# Fitting a helical minibinder to a β-sheet surface

A surface made mostly of β-strands poses a problem of both shape and chemistry. At this site on a DUF3168 domain-containing protein from Curtobacterium, nonpolar side chains lie among amides and charges of both signs. A binder must cover the greasy patches while leaving the polar groups with partners or access to water.

Target sequence: MTPDSPVSQLITAIAELLDAAGVGVWSTTGTYSPDDVVIFRGTERPVDNAQIILNWVDTDQHPEITQGTGILQVAMKGTASNPGSVDDIGYAVFAALHGLTDQPAGSAVIVQCLRRNSVPMGQDDKLRKERADQFDVDVEWSPTSHRP

Starting 64-residue minibinder: LPFDPDDKDDVANQPEAQRDAKALWLASVAGELTEADLAEYARKYPESPNMQQYLEGLKPFARR

A model of the two together, with the target as the first chain:
């Protein structure tokens, strides 16, 4: 089995931070209570739970030193029974991530994480409200062959 | 500046803009978002600071 990449470790660490803060549930077993706000990587899942969905893209990687930046995209879906729940989830995500400094995250360090914007994305066909937050993230990566 | 969710005057809070924001997000995570898509929506929402900021954040997800 190939070890997780530094980006995968970073995303997992962010999911674990959100779990530890009580914002959502990150589970490797895929077992959730109906009231859980469930954290997924990649794309939304066909579940009734509220969801937090994490995606990452590198924006700038220095050619000679271990510093870089990226965008963490956090999409959220609330519940049909509580139209305001997506905004509560959004604030909880903001409170947990905005202003992080020097936070260990797998083999990397989050030097700074700041929310750059938040936009509503309407509601799905089950009337669950959605929104997306994007965070500017400065990262100190582990050394590589050409970035010692 | 941070997004103000109480700014009722921002076009990003209108239903069509919200549907467009979702379609753009879906394209971004599917690897199907293009720079041409971003240019199209930037022209559609020229007076929405929130939408312009969102589109800028989507640029790194887009293909050329």
């Amino acid at each position: 089995m190939t070890p997780d990449s530094p980006v995968s470790q970073l995303i997992t660490a962010i999911a674990e931070l959100l779990d530890a803060a009580g914002v959502g549930v990150w589970s490797t077993t895929g077992t959730y209570s109906p009231d859980d706000v469930v954290i997924f990587r990649g794309t939304e899942r066909p579940v009734d739970n509220a969801q937090i969905i994490l995606n990452w893209v590198d924006t700038d990687q220095h050619p000679e030193i271990t510093q870089g930046t990226g965008i963490l995209q956090v999409a959220m879906k609330g519940t049909a029974s509580n139209p305001g729940s997506v905004d509560d989830i959004g604030y909880a995500v903001f409170a947990a991530l905005h202003g992080l400094t020097d936070q260990p995250a797998g083999s990397a360090v989050i030097v700074q994480c700041l929310r750059r914007n938040s936009v509503p994305m309407g509601q799905d066909d089950k009337l669950r409200k959605e929104r997306a937050d994007q965070f500017d993230v400065d990262v100190e990566w582990s050394p590589t062959s050409h970035r010692p | 500046l941070p997004f103000d969710p109480d700014d009722k005057d921002d076009v990003a809070n209108q239903p069509e803009a919200q549907r467009d924001a979702k379609a753009l997000w879906l394209a971004s995570v599917a690897g199907e978002l293009t720079e041409a898509d971003l240019a199209e929506y930037a022209r559609k929402y020229p007076e929405s600071p929130n939408m312009q900021q969102y589109l800028e954040g989507l640029k790194p997800f887009a293909r050329r």

All structures and outcomes here come from computer prediction, and none has been measured at the bench. The binder meets the target mainly through helices 1 and 3. Each mutant makes one edit to the binder and is compared with the baseline, the best design up to that point.

## 1. S28Y

Q: Binder S28, on helix 1, hydrogen-bonds to target Q73. What happens when it becomes tyrosine?

A: The edit is predicted to weaken binding greatly. Y28 only grazes target N55 and Q73, the hydrogen bond is gone, and binder K22 loses its salt bridge to target E44. The ring may be too bulky for the helix to sit as before.

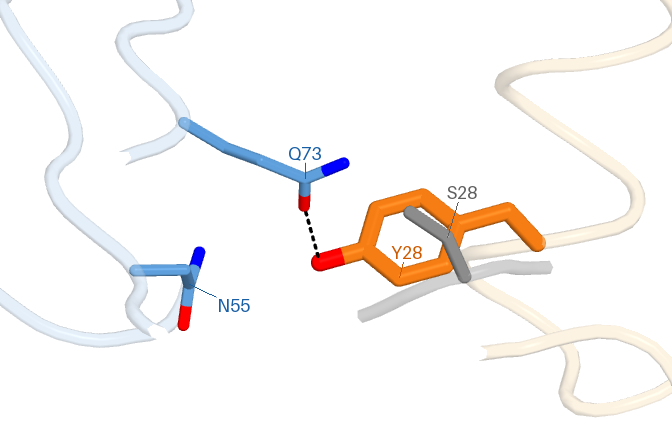
S28Y beside target N55 and Q73, with the old side chain gray, the new one orange and target residues blue. In every panel, a dashed line is a polar contact in that particular model; the text goes by what most predictions agree on, which may be fewer bonds.

## 2. L58E

Q: On helix 3, binder L58 brushes target Q73 and Q134. How does glutamate fare beside these amides?

A: Predicted binding is much weaker, and the binder cannot be placed reliably. Leucine may support the binder's own packing, or occupy a spot too sheltered for a charge.

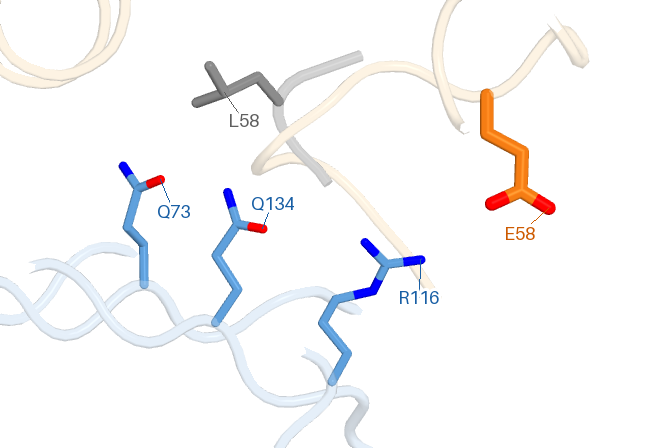
L58E overlaid on the baseline pose, with target Q73, R116 and Q134.

## 3. G57E

Q: Binder G57, also on helix 3, lies just within reach of target I71, R116 and Q134. What does glutamate do here?

A: It is predicted to weaken binding sharply, leaving no dependable pose. Although target R116 offers an opposite charge, there may be too little room for the side chain.

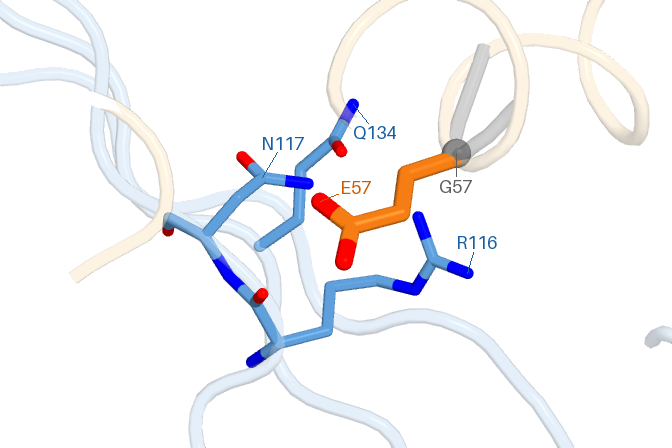
G57E overlaid on the baseline pose, with target R116, N117 and Q134.

## 4. F61L

Q: Binder F61, on helix 3, rests against target W56, V57, I71 and Q73. What follows from trading its ring for leucine?

A: The trade is predicted to weaken binding. L61 keeps the other partners but loses target W56, and the salt bridge from binder K22 to target E44 disappears. Leucine probably covers this patch less fully.

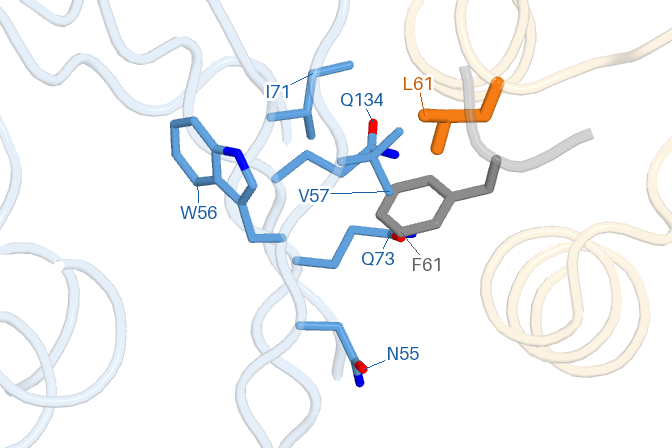
F61L among target W56, V57, I71 and Q73.

## 5. K22Y

Q: Binder K22, on helix 1, forms salt bridges with target E44 and E130, lies against M121 and sits near the like-charged K77. How does tyrosine compare?

A: Binding is predicted to weaken severely, and no trustworthy pose emerges. A neutral ring cannot form those salt bridges, which is the likely cost.

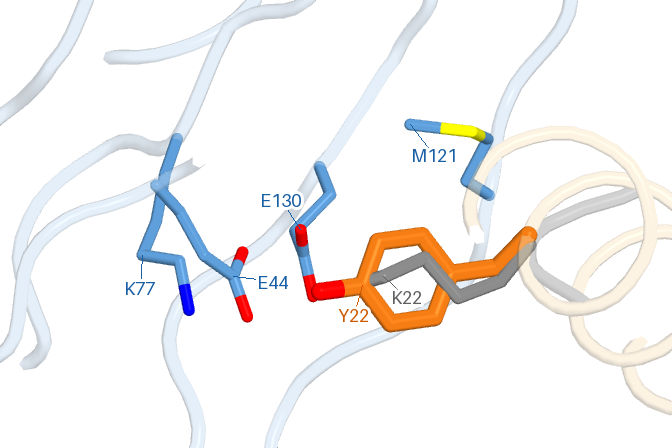
K22Y overlaid on the baseline pose, with target E44, K77, M121 and E130.

## 6. K22E

Q: Binder K22 has both positive K77 and negative E44 and E130 as target neighbors. What if its charge is reversed?

A: Reversal is predicted to weaken binding greatly, with the binder's placement uncertain. Repulsion from the target glutamates probably outweighs any attraction to K77. Both edits at this position suggest a need for positive charge.

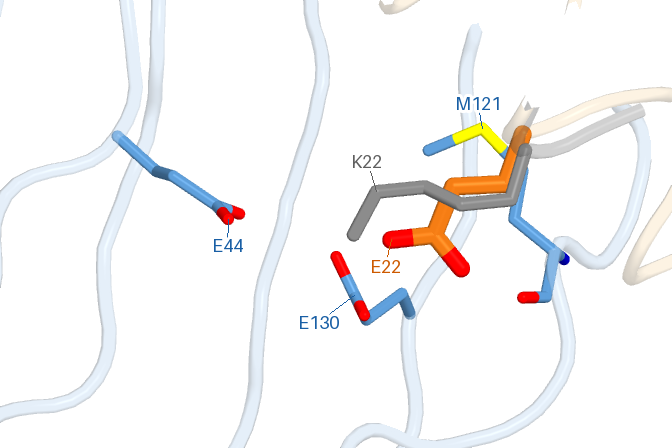
K22E overlaid on the baseline pose, with target E44, M121 and E130.

## 7. V29L

Q: Binder V29, on helix 1, skims target G42, N55 and Q73. What comes of the longer leucine?

A: This mutant is predicted to bind more weakly. L29 settles against target N55, but binder S28 loses its hydrogen bond to Q73, binder K22 its bridge to E44, and binder W25 its contact with I53. The extra length seems to nudge the helix aside.

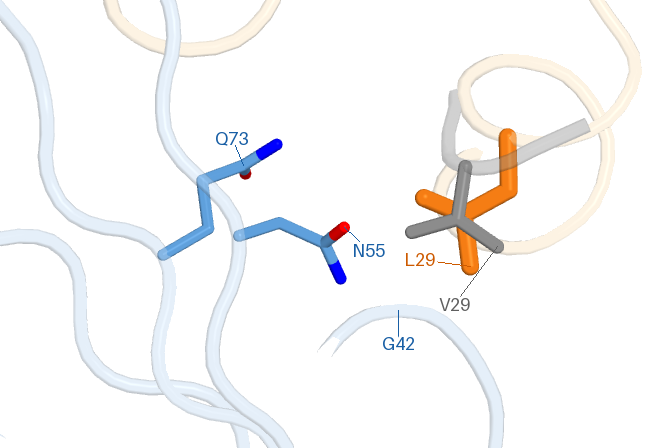
V29L near target G42, N55 and Q73.

## 8. Q53R

Q: Binder Q53, on helix 3, leans on target N117 and hydrogen-bonds through its backbone to R116 and N117. What does arginine change?

A: It is predicted to strengthen binding, and Q53R joins the baseline. The contacts stay the same, so they do not explain the gain.

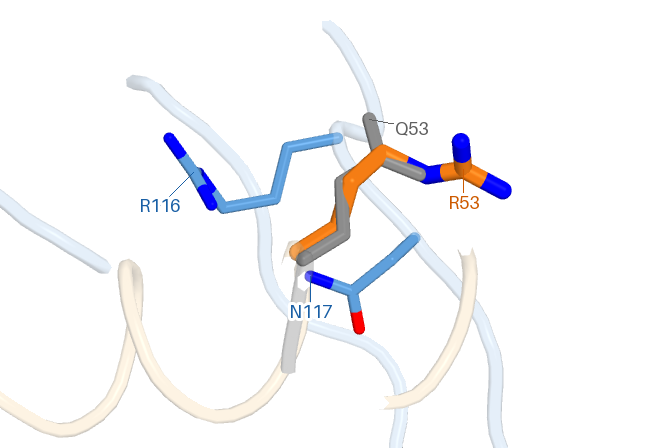
Q53R beside target R116 and N117.

## 9. Q18E

Q: Binder Q18, on helix 1, lies along target P120, M121 and G122 and hydrogen-bonds to the G122 backbone. How does the similarly shaped glutamate do?

A: The edit is predicted to weaken binding drastically, and the pose becomes unreliable. Glutamine can donate a hydrogen bond to a backbone carbonyl and charged glutamate cannot, which may account for the loss.

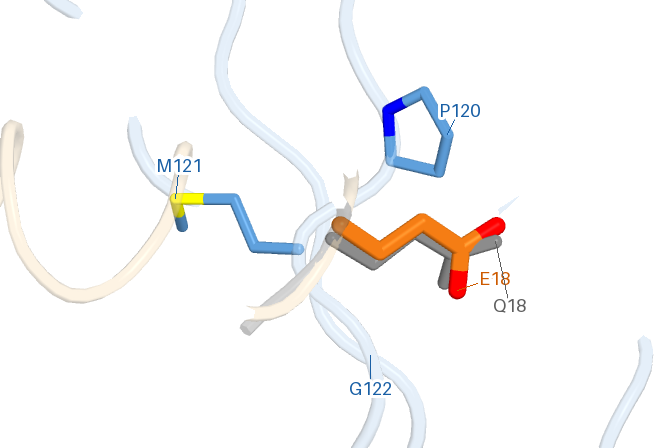
Q18E with target P120, M121 and G122.

## 10. A12G

Q: Binder A12 sits in a loop, in glancing contact with target P120. What is the effect of removing its methyl group?

A: Predicted binding is essentially unchanged, so the baseline keeps alanine. G12 has no consistent target contact, while new ones appear elsewhere, including binder N13 against target P120. The methyl group appears to contribute little.

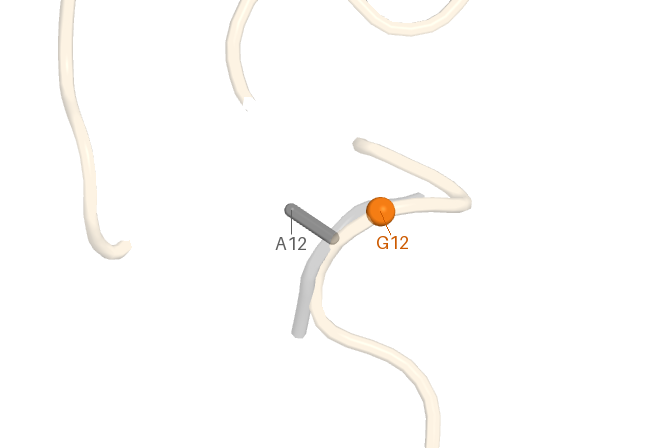
A12G, with no target residue near enough to be drawn.

## 11. Y54K

Q: Binder Y54, on helix 3, presses against target V119 and Q134. What happens with lysine in its place?

A: A large loss of binding is predicted, with no reliable placement. A flexible, charged chain is probably a poor substitute for a broad ring over the nonpolar valine.

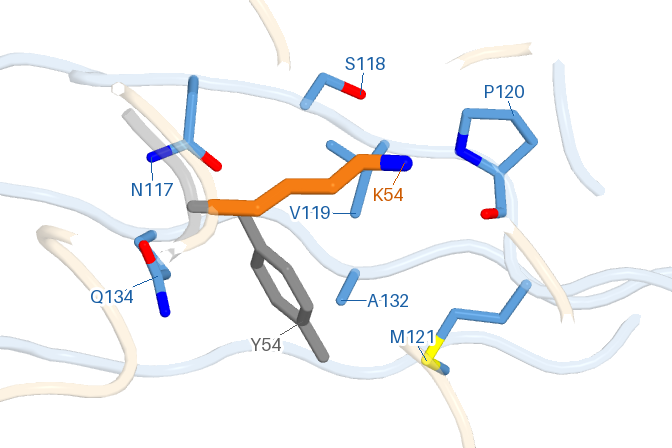
Y54K overlaid on the baseline pose, with target residues including V119 and Q134.

## 12. G57R

Q: Binder G57 makes only faint contact with target I71, R116 and Q134. How does a positive side chain fare there?

A: Arginine is predicted to weaken binding greatly and leaves the pose unresolved. Since both charges fare badly, crowding is a plausible shared cause, though small replacements remain untested.

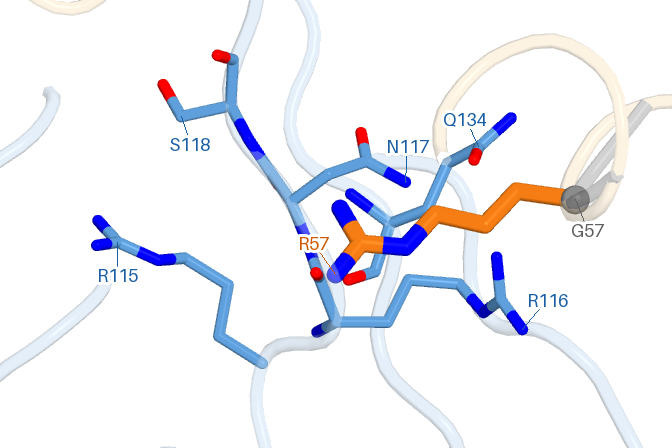
G57R overlaid on the baseline pose, with target R115, R116, N117, S118 and Q134.

## 13. F61L

Q: With Q53R in the baseline, binder F61 still covers target W56, V57, I71 and Q73. What does leucine do in this setting?

A: Here it is predicted to weaken binding by a wide margin. L61 retains only target V57 and Q73, and binder R53 loses its backbone hydrogen bond to target R116. Again, the smaller side chain seems to leave the patch underfilled.

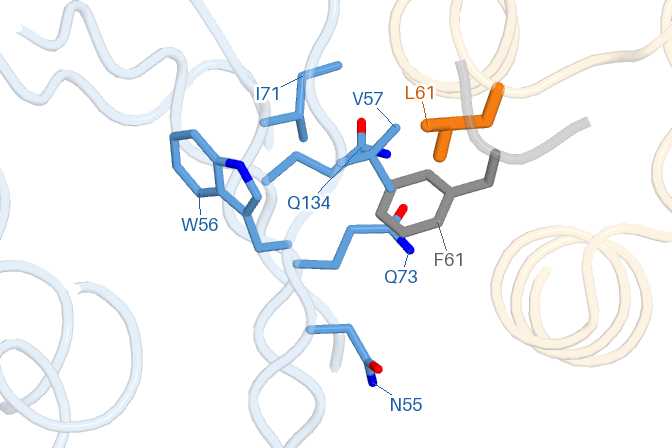
F61L in the Q53R background, among target W56, V57, I71 and Q73.

## 14. F61W

Q: What if binder F61, against the same target W56, V57, I71 and Q73, becomes tryptophan?

A: The larger ring is predicted to strengthen binding, making Q53R+F61W the baseline. W61 gives up target I71 but reaches N55 while keeping W56, V57 and Q73. Taken with the leucine results, this suggests that a broad aromatic face suits these strands.

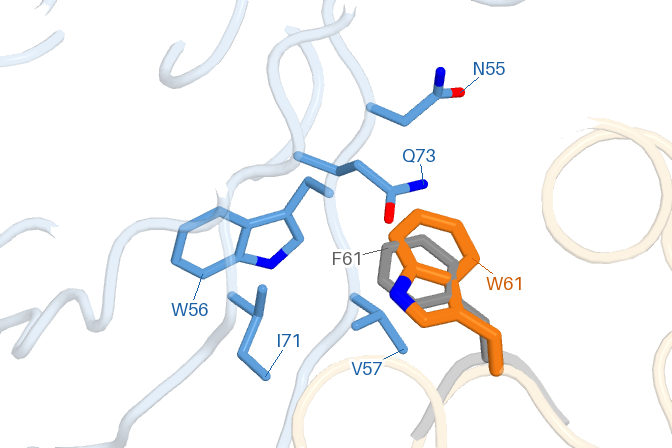
F61W among target N55, W56, V57, I71 and Q73.

## 15. Q18E

Q: In Q53R+F61W, binder Q18 still contacts target P120, M121 and G122 and bonds to the G122 backbone. How does glutamate fare now?

A: It is predicted to weaken binding, though less severely than before. E18 keeps the packing but loses the hydrogen bond, supporting the idea that this position needs a donor.

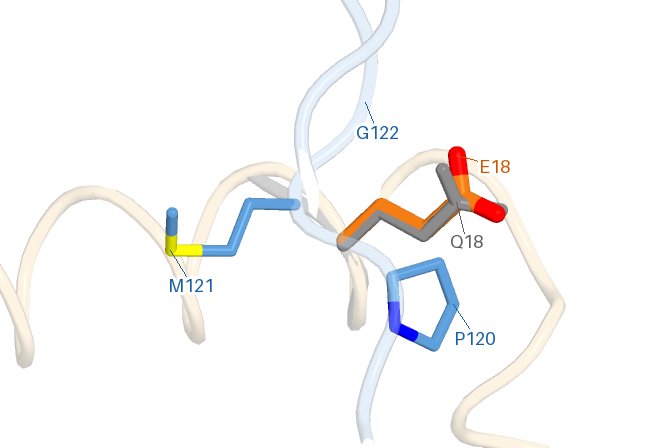
Q18E in the Q53R+F61W background, with target P120, M121 and G122.

## 16. L58V

Q: Binder L58 lightly touches target Q73 and Q134. What about valine, which is smaller but still nonpolar?

A: Predicted binding falls steeply, and no dependable pose remains. The sparse target contacts do not explain this. Leucine may brace helix 3 within the binder in a way that neither valine nor glutamate can.

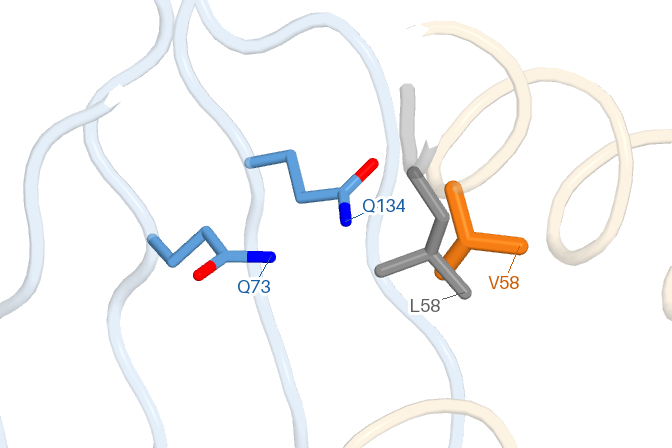
L58V overlaid on the baseline pose, with target Q73 and Q134.

## 17. W25Y

Q: Binder W25, on helix 1, spreads over target I53, Q73, A75 and M121. How does tyrosine compare?

A: Binding is predicted to stay about level, and the baseline retains tryptophan. Y25 keeps all those partners except I53, while binder Y54 loses a backbone hydrogen bond to target Q134. The smaller ring apparently covers enough of the patch.

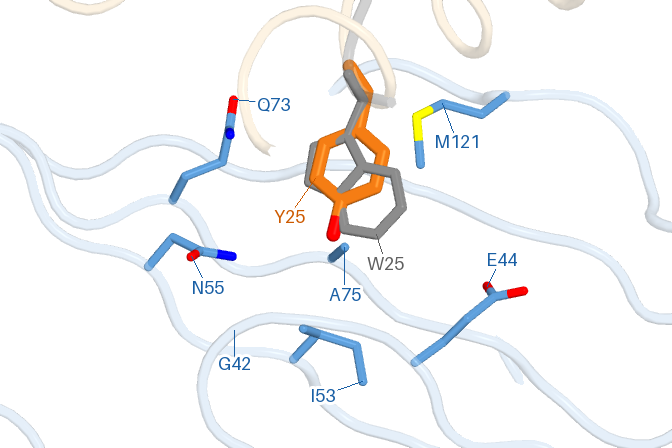
W25Y with target residues including I53, Q73, A75 and M121.

## 18. V29Q

Q: Binder V29 now grazes target G42, T43, N55 and Q73. What does glutamine bring to these largely polar surroundings?

A: The edit is predicted to weaken binding greatly. Q29 hydrogen-bonds to target N55, but binder K22 loses its bridge to target E44 and binder W25 leaves target I53. As with leucine, a longer side chain seems to gain a local contact at its neighbors' expense.

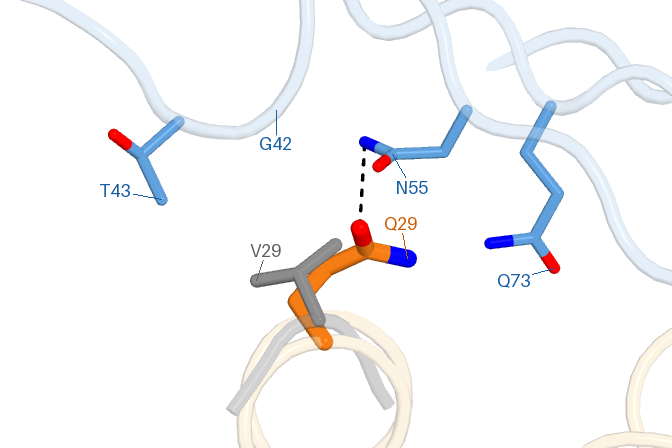
V29Q near target G42, T43, N55 and Q73.

## What this target wants

The best design is Q53R+F61W, predicted to bind far more strongly than the start, with a confidently modelled interface.

Final sequence: LPFDPDDKDDVANQPEAQRDAKALWLASVAGELTEADLAEYARKYPESPNMQRYLEGLKPWARR

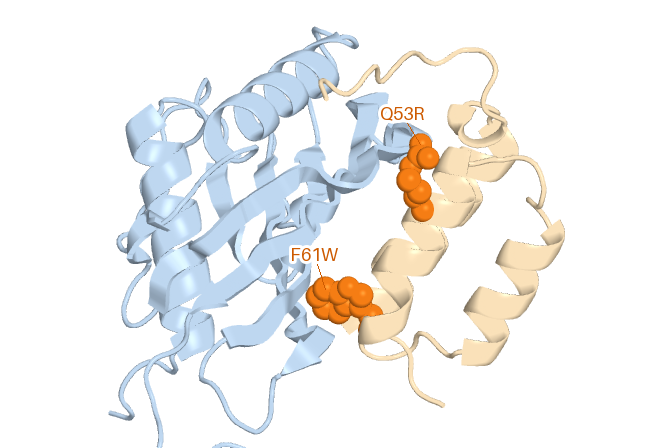
The final complex, with the target pale blue, the binder pale orange and the side chains of Q53R+F61W as orange spheres.

On binder helix 1, the predictions favor a hydrogen-bond donor at position 18 for the target G122 backbone, and lysine at 22 between target E44 and E130. Position 25 accepts tryptophan or tyrosine over target Q73, A75 and M121. Compact residues suit the positions further along, with serine at 28 bonding to target Q73 and valine at 29.

On helix 3, they favor tryptophan at 61 across target N55, W56, V57 and Q73, and tyrosine at 54 against target V119 and Q134. Arginine is preferred to glutamine at 53, where the backbone bonds to target R116 and N117. Glycine at 57 and leucine at 58 are best kept despite their faint contacts. Binder P60 also rests on target V57, T59 and I71, but its role is untested.

The predictions argue against glutamate at binder positions 18, 22 and 58, long charged side chains at 54 and 57, and loss of the ring at 61. They also disfavor added bulk at 28 and 29, where each larger residue tried costs the salt bridge between binder K22 and target E44.